The target is a DUF874 family protein from Helicobacter pylori, possibly a single domain of it.

Target sequence: WKYSGLTIATSLLLAACSAGDTDKQIELEQEKQKTSNIETNNQIKVEQEKQKTEQEKQKTEQEKQKTEQQKQKTINTQRDLIKEQKDFIKYAEQNCQENHNQFFIKKLGIKGGIGIEVEAECKTPK

Starting minibinder sequence: SELLKQLIKQYEAWTKVLASLEKQLEEAEKDPDKKDMAKFLKHMIKKAKKILKKIGELIAQEANQ

All structures and binding effects here come from computation, not from measurement.

Round 1. If we introduce M37I+K54E into the starting binder, should we expect it to improve?

Prediction: No, expect no meaningful change, so the starting design remains the parent, the best so far. In the binder's second helix, I37 loses methionine's contact with target N101. E54 still lies against target T77, D80 and L81, but trades a salt bridge with D80 for a like-charge encounter. New links, from E54 to the target's L81 backbone and from binder K50 to target E84, may compensate.

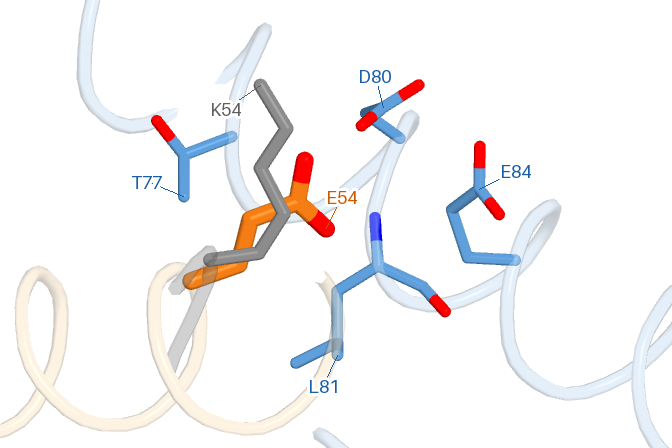
K54E beside target T77, D80, L81 and E84, with the old side chain gray, the new one orange and target residues blue. Only one of the repeated predictions is pictured each time, with dashes for its possible hydrogen bonds; some don't hold up in repeat predictions, and the text doesn't count them.

Round 2. Does K9A+I51L reduce the binder's affinity for the target?

Prediction: Yes, affinity seems to decrease, and the parent stays. A9 gives up only a glancing contact with target I110. L51 meets the same target residues as isoleucine, E84, Q85 and F88, but binder W14 stops packing against Q85. Leucine's different branching may disturb this cluster, though neither replacement is tested alone.

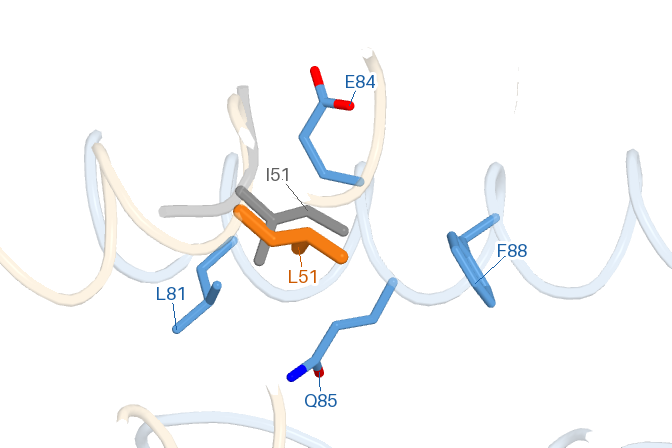
I51L with target L81, E84, Q85 and F88.

Round 3. Would the Q10N+Q61I variant outcompete the parent for the target?

Prediction: Plausibly not; they look evenly matched, and the parent is kept. In the first helix, the shorter N10 leaves target I110 and only brushes Q85 and the G115 to V118 strand. I61 cannot keep glutamine's hydrogen bond to target T74. A new hydrogen bond from binder W14 to target Q85 may offset these losses.

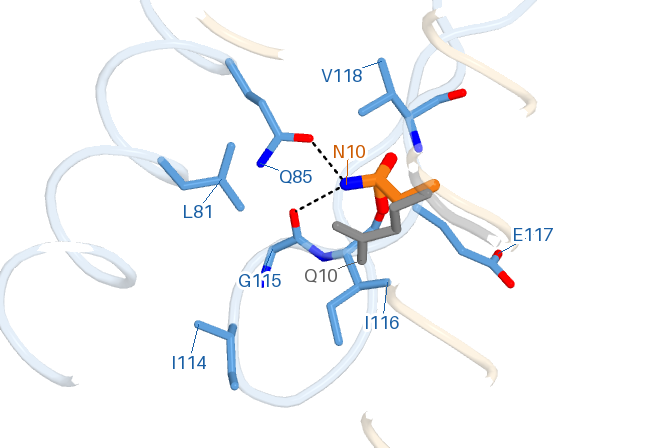
Q10N near target L81, Q85 and I114 to V118.

Round 4. Is the K9M+A13Y variant going to bind the target worse?

Prediction: No, about equally, so neither replacement is adopted. M9 has no lasting target contact. Y13 exchanges alanine's packing against target I110 for a hydrogen bond to the V118 backbone, while binder Q10, L21 and M37 each lose a contact. Reaching that backbone is apparently not enough here.

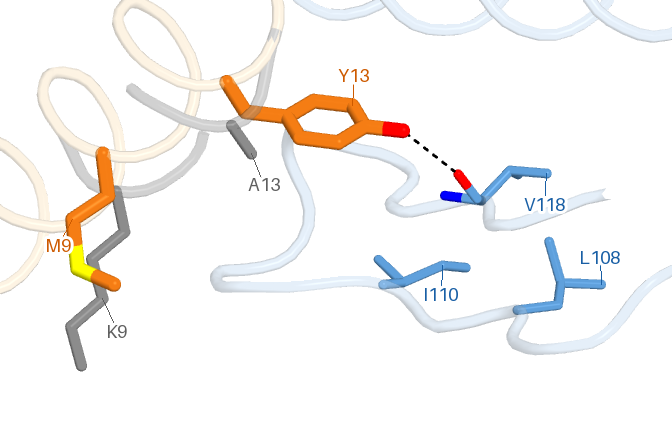
A13Y and K9M with target L108, I110 and V118.

Round 5. Judge the L7N+V17A+F40R variant: does binding to the target drop?

Prediction: No, it holds steady, and the parent stands. N7 and A17 give up most or all of their hydrophobic contact with target I114 and L108, respectively. Where phenylalanine covered target Y91, A92, N95 and F103, R40 hydrogen-bonds to N95 and forms a salt bridge with E98. Polar gains may balance the lost packing.

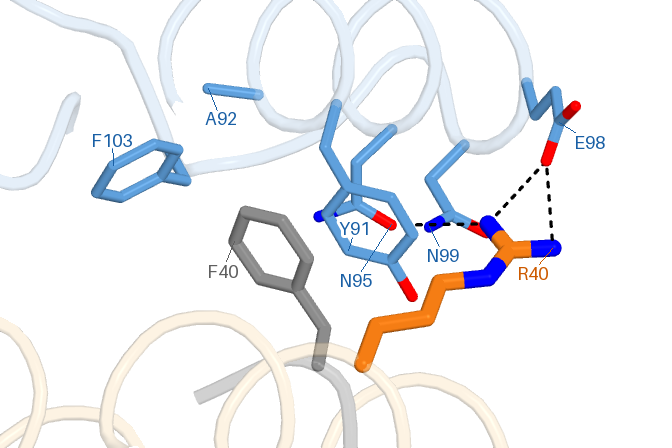
F40R with target Y91, A92, N95, E98, N99 and F103.

Round 6. If we introduce M44V+A48R, should we expect the binder to improve?

Prediction: No, expect a steep decline, and the pair is discarded. In the parent, M44 nestles among target F88, Y91, A92 and F103, while A48 just grazes F88. The variant has no reliable modelled placement, so its contacts are unknown. Short, branched valine may underfill this hydrophobic patch, and bulky, charged arginine may crowd it.

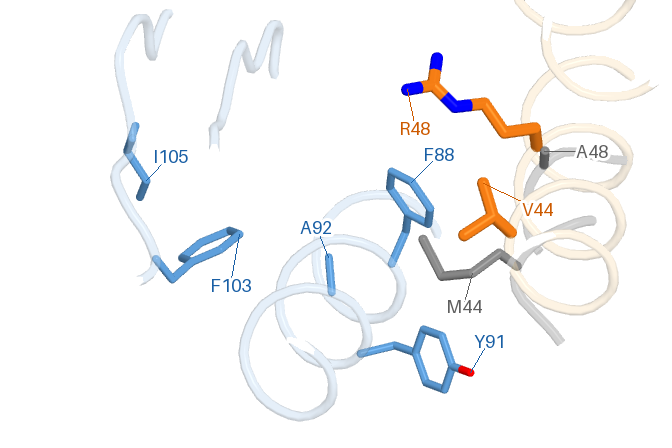
M44V and A48R with target F88, Y91, A92, F103 and I105.

Round 7. Does Q10L+A13H reduce the binder's affinity for the target?

Prediction: No, affinity seems to increase, and this variant becomes the parent. Both positions leave target I110: L10 rests on G115, while H13 packs against E117 and V118 and hydrogen-bonds to the V118 backbone. Binder W14 adds hydrogen bonds to target Q85 and the I116 backbone. The pair probably seats the first helix better along the strand, whose backbone offers polar partners.

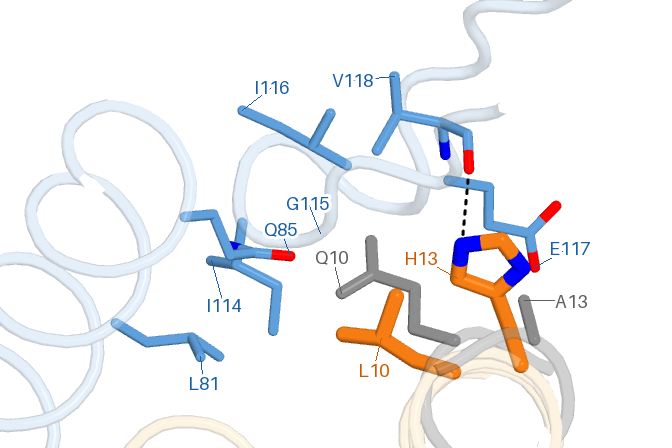
Q10L and A13H with target L81, Q85 and I114 to V118.

Round 8. Would the Q6A+K47I variant outcompete the parent?

Prediction: Plausibly not; they look evenly matched, so the parent is unchanged. Position 6 only skims target G112 before and after. I47 lies against target F88 and Y91 just as lysine did, suggesting that lysine's hydrocarbon stem already gives these rings a suitable surface.

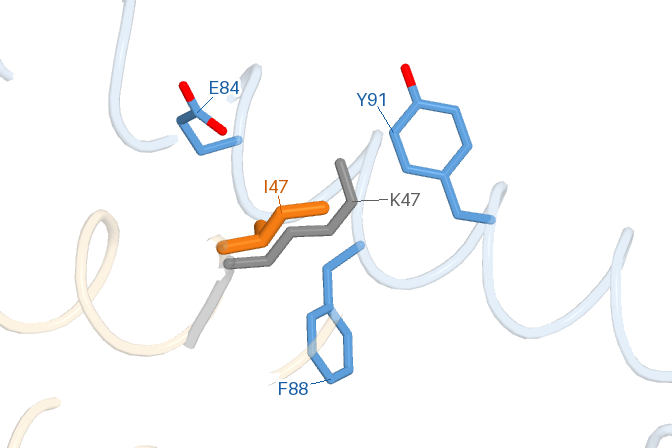
K47I with target E84, F88 and Y91.

Round 9. Is the L21Y+M44V+K47R variant going to bind the target worse?

Prediction: Yes, much worse, and it is set aside. Y21 keeps leucine's contact with target F88, and R47 leaves Y91 and gains a salt bridge with E84. V44 no longer reaches target A92, and binder V17 loses F88. M44V is shared with the steep decline of round 6, which makes it the leading suspect without isolating it.

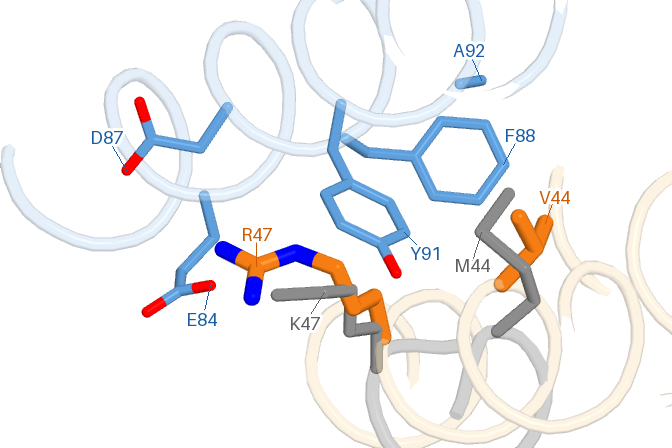
K47R and M44V with target E84, D87, F88, Y91 and A92.

Round 10. Judge the K9E+H43F+K54L variant: does binding to the target drop?

Prediction: No, it climbs, and all three replacements pass into the new parent. E9 forms a salt bridge with target K111, where lysine offered a like charge. F43 meets target Y91 with a more hydrophobic ring than histidine's. L54 extends lysine's packing on target T77 and L81 to D80 and E84, while binder K47 leaves the aromatic rings to pair with E84. Any of these could contribute.

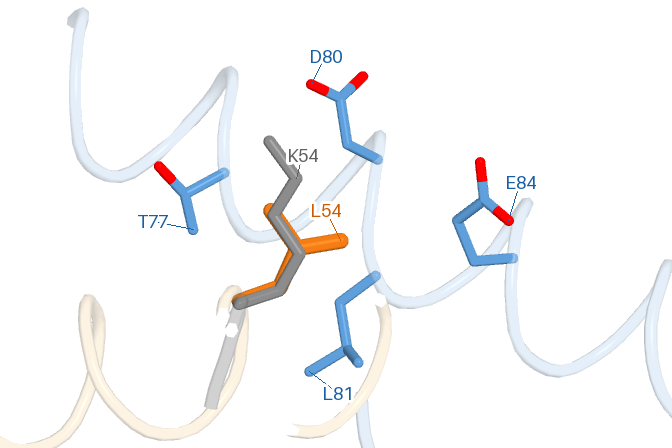
K54L with target T77, D80, L81 and E84.

Round 11. If we introduce K16N+K47I+I55T, should we expect the binder to improve?

Prediction: No, expect no meaningful change; the parent carries on. Position 16 stays clear of the target. I47 swaps the salt bridge with target E84 for packing against F88 and Y91. The smaller, polar T55 hardly reaches target L81, but binder I51 picks up that contact, perhaps covering the loss.

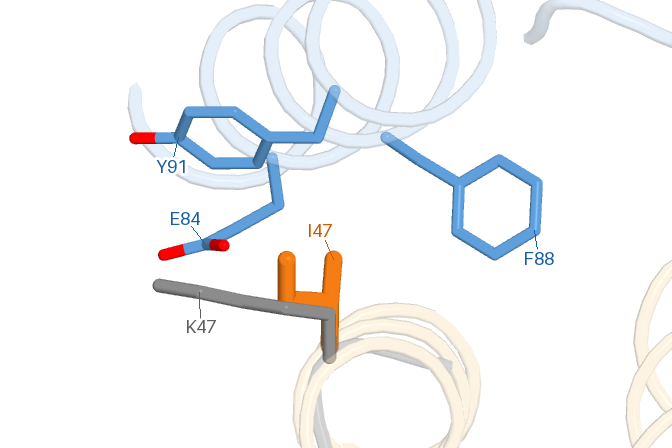
K47I with target E84, F88 and Y91.

Round 12. Does Q6A+K47I+K50R reduce the binder's affinity for the target?

Prediction: No, affinity seems steady, and nothing is carried forward. A6 loses glutamine's hydrogen bond to the target's G112 backbone. I47 again settles against target F88 and Y91, while R50 takes over the salt bridge with E84, which K50 merely leaned on. The charge pairing seems able to move between helical turns.

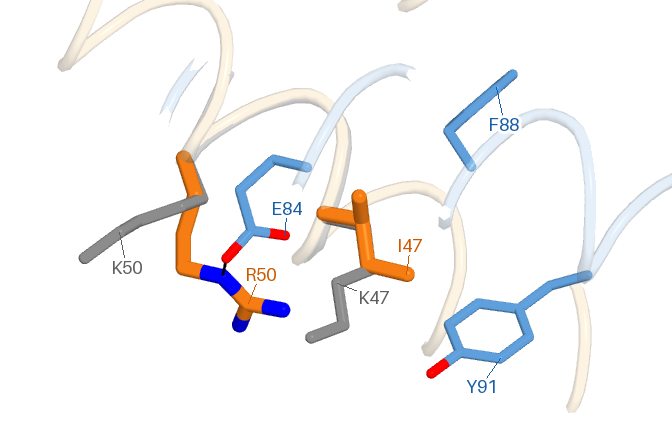
K47I and K50R with target E84, F88 and Y91.

Round 13. Would the Q6S+L58N variant outcompete the parent?

Prediction: Plausibly not; they look evenly matched, and the parent remains. S6 touches target K111 instead of hydrogen-bonding to G112. N58 loosens leucine's packing against target T77 and Q78, and binder Q61 shifts its hydrogen bond from target T74 to T77. This end of the interface appears able to rearrange.

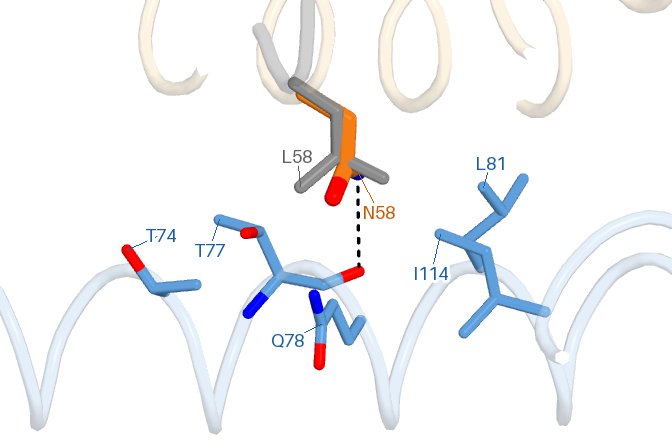
L58N with target T74, T77, Q78, L81 and I114.

Round 14. Is the Q6N+L10Q+F43H variant going to bind the target worse?

Prediction: Yes, worse, so the parent is retained. N6 loses the hydrogen bond to target G112, and H43 still meets Y91. Q10 contacts target I114 rather than G115, and binder H13 loses its hold on E117 and V118. That loss along the strand is a plausible cause, although undoing H43F may also matter.

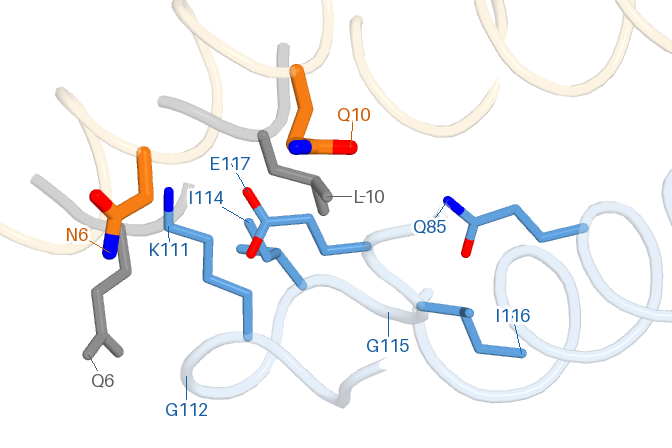
L10Q and Q6N with target Q85, K111, G112 and I114 to E117.

Round 15. Judge the L10N+V17I variant: does binding to the target drop?

Prediction: No, it holds steady, leaving the parent in place. N10 keeps leucine's contact with target G115 and adds a hydrogen bond to the I116 backbone, while I17 meets F88 as valine did. Binder H13 keeps its contacts, so fit at position 10 may matter more than hydrophobicity.

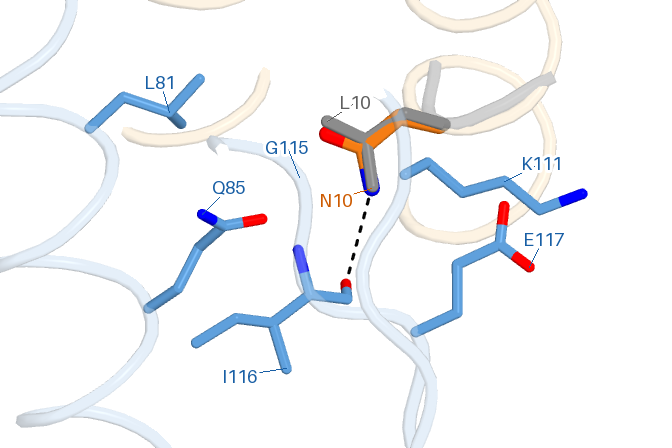
L10N with target L81, Q85, K111 and G115 to E117.

Round 16. If we introduce Q6A+E22Q, should we expect the binder to improve?

Prediction: No, expect no meaningful change, and the parent stays. Position 22 has no lasting target contact with either side chain. A6 cannot hydrogen-bond to the target's G112 backbone, so that bond seems dispensable, as in rounds 12 and 13.

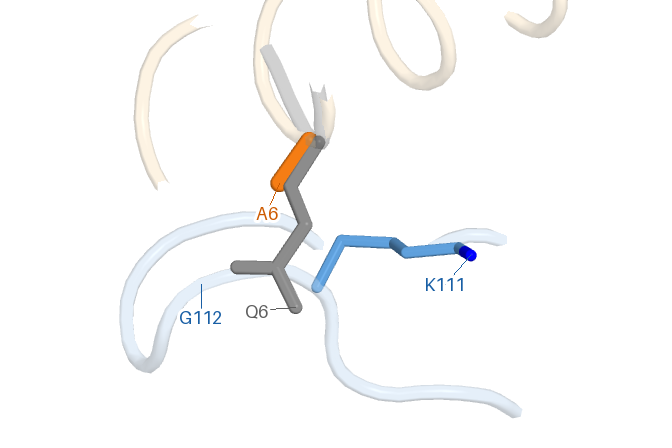
Q6A with target K111 and G112.

Round 17. Does F40H+Q61S reduce the binder's affinity for the target?

Prediction: Yes, affinity seems to decrease, and both are dropped. H40 keeps phenylalanine's packing against target Y91 and N95 and adds hydrogen bonds to both. S61 hydrogen-bonds to target Q70 and T74 but loses glutamine's packing on T74. The contacts do not readily explain the decline; polar groups must shed water to bind, so extra hydrogen bonds need not help.

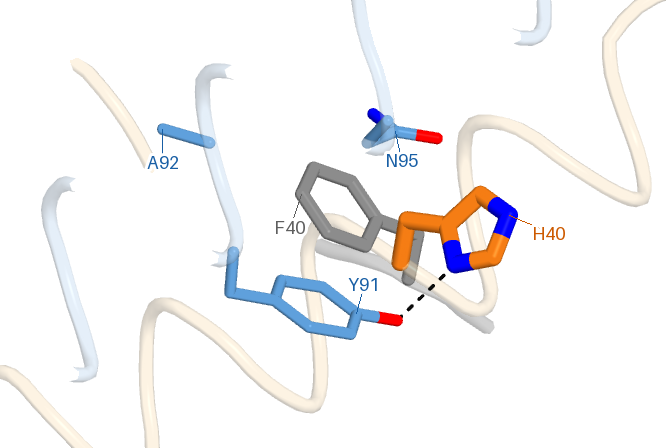
F40H with target Y91, A92 and N95.

Round 18. Would the L10F+I55L+E57L variant outcompete the parent?

Prediction: No, plausibly it would lose, so the parent is kept. L55 still meets target L81, and position 57 still only grazes T77. The larger F10 spreads from target G115 onto K111 and E117, while binder H13 stops packing against E117 and V118 and binder Q6 loses its hydrogen bond. The ring may displace its neighbours from the strand.

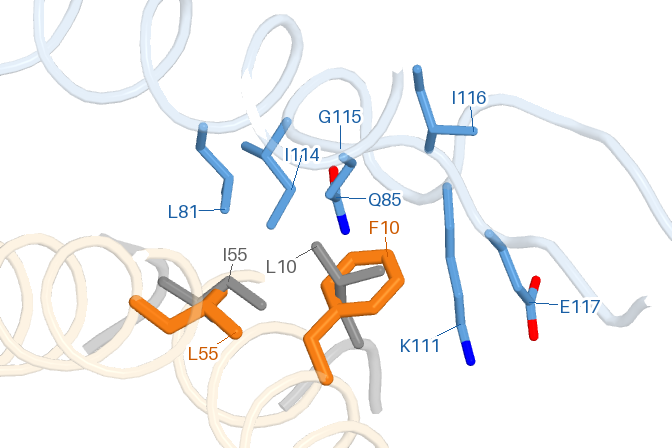
L10F and I55L with target L81, Q85, K111 and I114 to E117.

Round 19. Is the L3Q+I51F+L58K variant going to bind the target worse?

Prediction: Yes, much worse, and it is not adopted. Position 3 remains marginal, beside target G112. F51 loses target F88 and gains L81, while K58 leaves T77 and Q78 for I114. Binder W14 loses its hydrogen bond to target Q85, and binder L54 and I55 lose packing too. An oversized ring at 51 may unsettle the interface, though the charge at 58 could share responsibility.

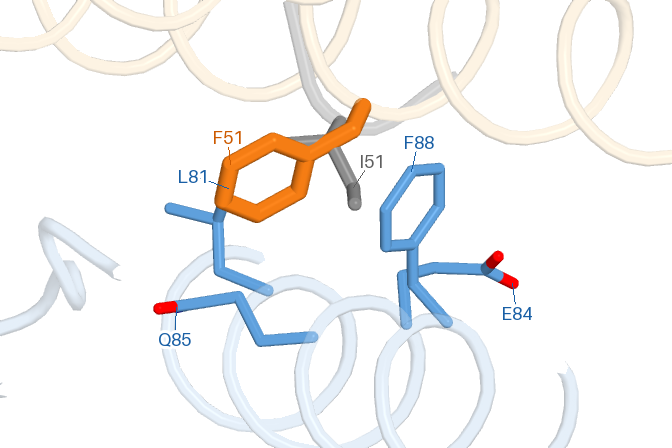
I51F with target L81, E84, Q85 and F88.

The best design overall comes from round 10 and carries K9E+Q10L+A13H+H43F+K54L. It has a confidently modelled interface and is predicted to bind far better than the start.

Final sequence: SELLKQLIELYEHWTKVLASLEKQLEEAEKDPDKKDMAKFLKFMIKKAKKILKLIGELIAQEANQ

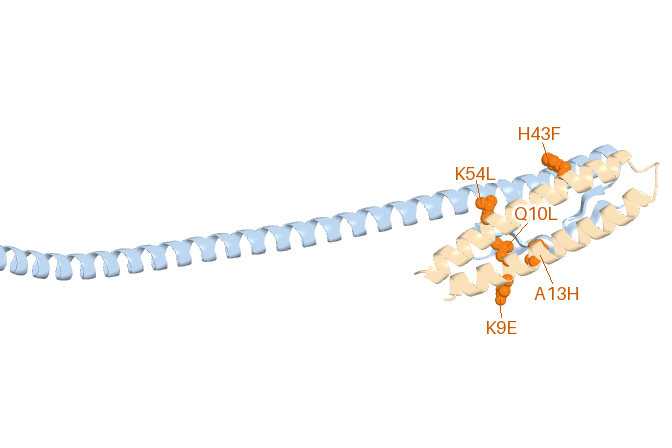
The final complex, with the target pale blue, the binder pale orange and side chains that differ from the start as orange spheres.

The predictions favor a hydrophobic core against the target helix bearing L81, Q85, F88 and Y91. Binder W14 packs against Q85 and F88 and supplies hydrogen bonds, with V17 and L21 also covering F88. Long, flexible methionine appears to suit position 44, and isoleucine position 51. Phenylalanines at 40 and 43 flank target Y91, and leucine at 54 lies along target T77 to E84.

Along the target's strand, the predictions favor histidine at binder position 13, reaching the V118 backbone, beside leucine or asparagine at 10, with glutamate at 9 facing target K111. Binder position 47 accepts either lysine or isoleucine, and position 6 is forgiving.

Replacements to avoid, though each was tried only in combination, are valine at 44, arginine at 48, leucine or phenylalanine at 51, and glutamine or phenylalanine at 10, where H13 loses its packing. Overall, the predictions favor preserving the core's fit and the hold on the strand over simply adding polar contacts.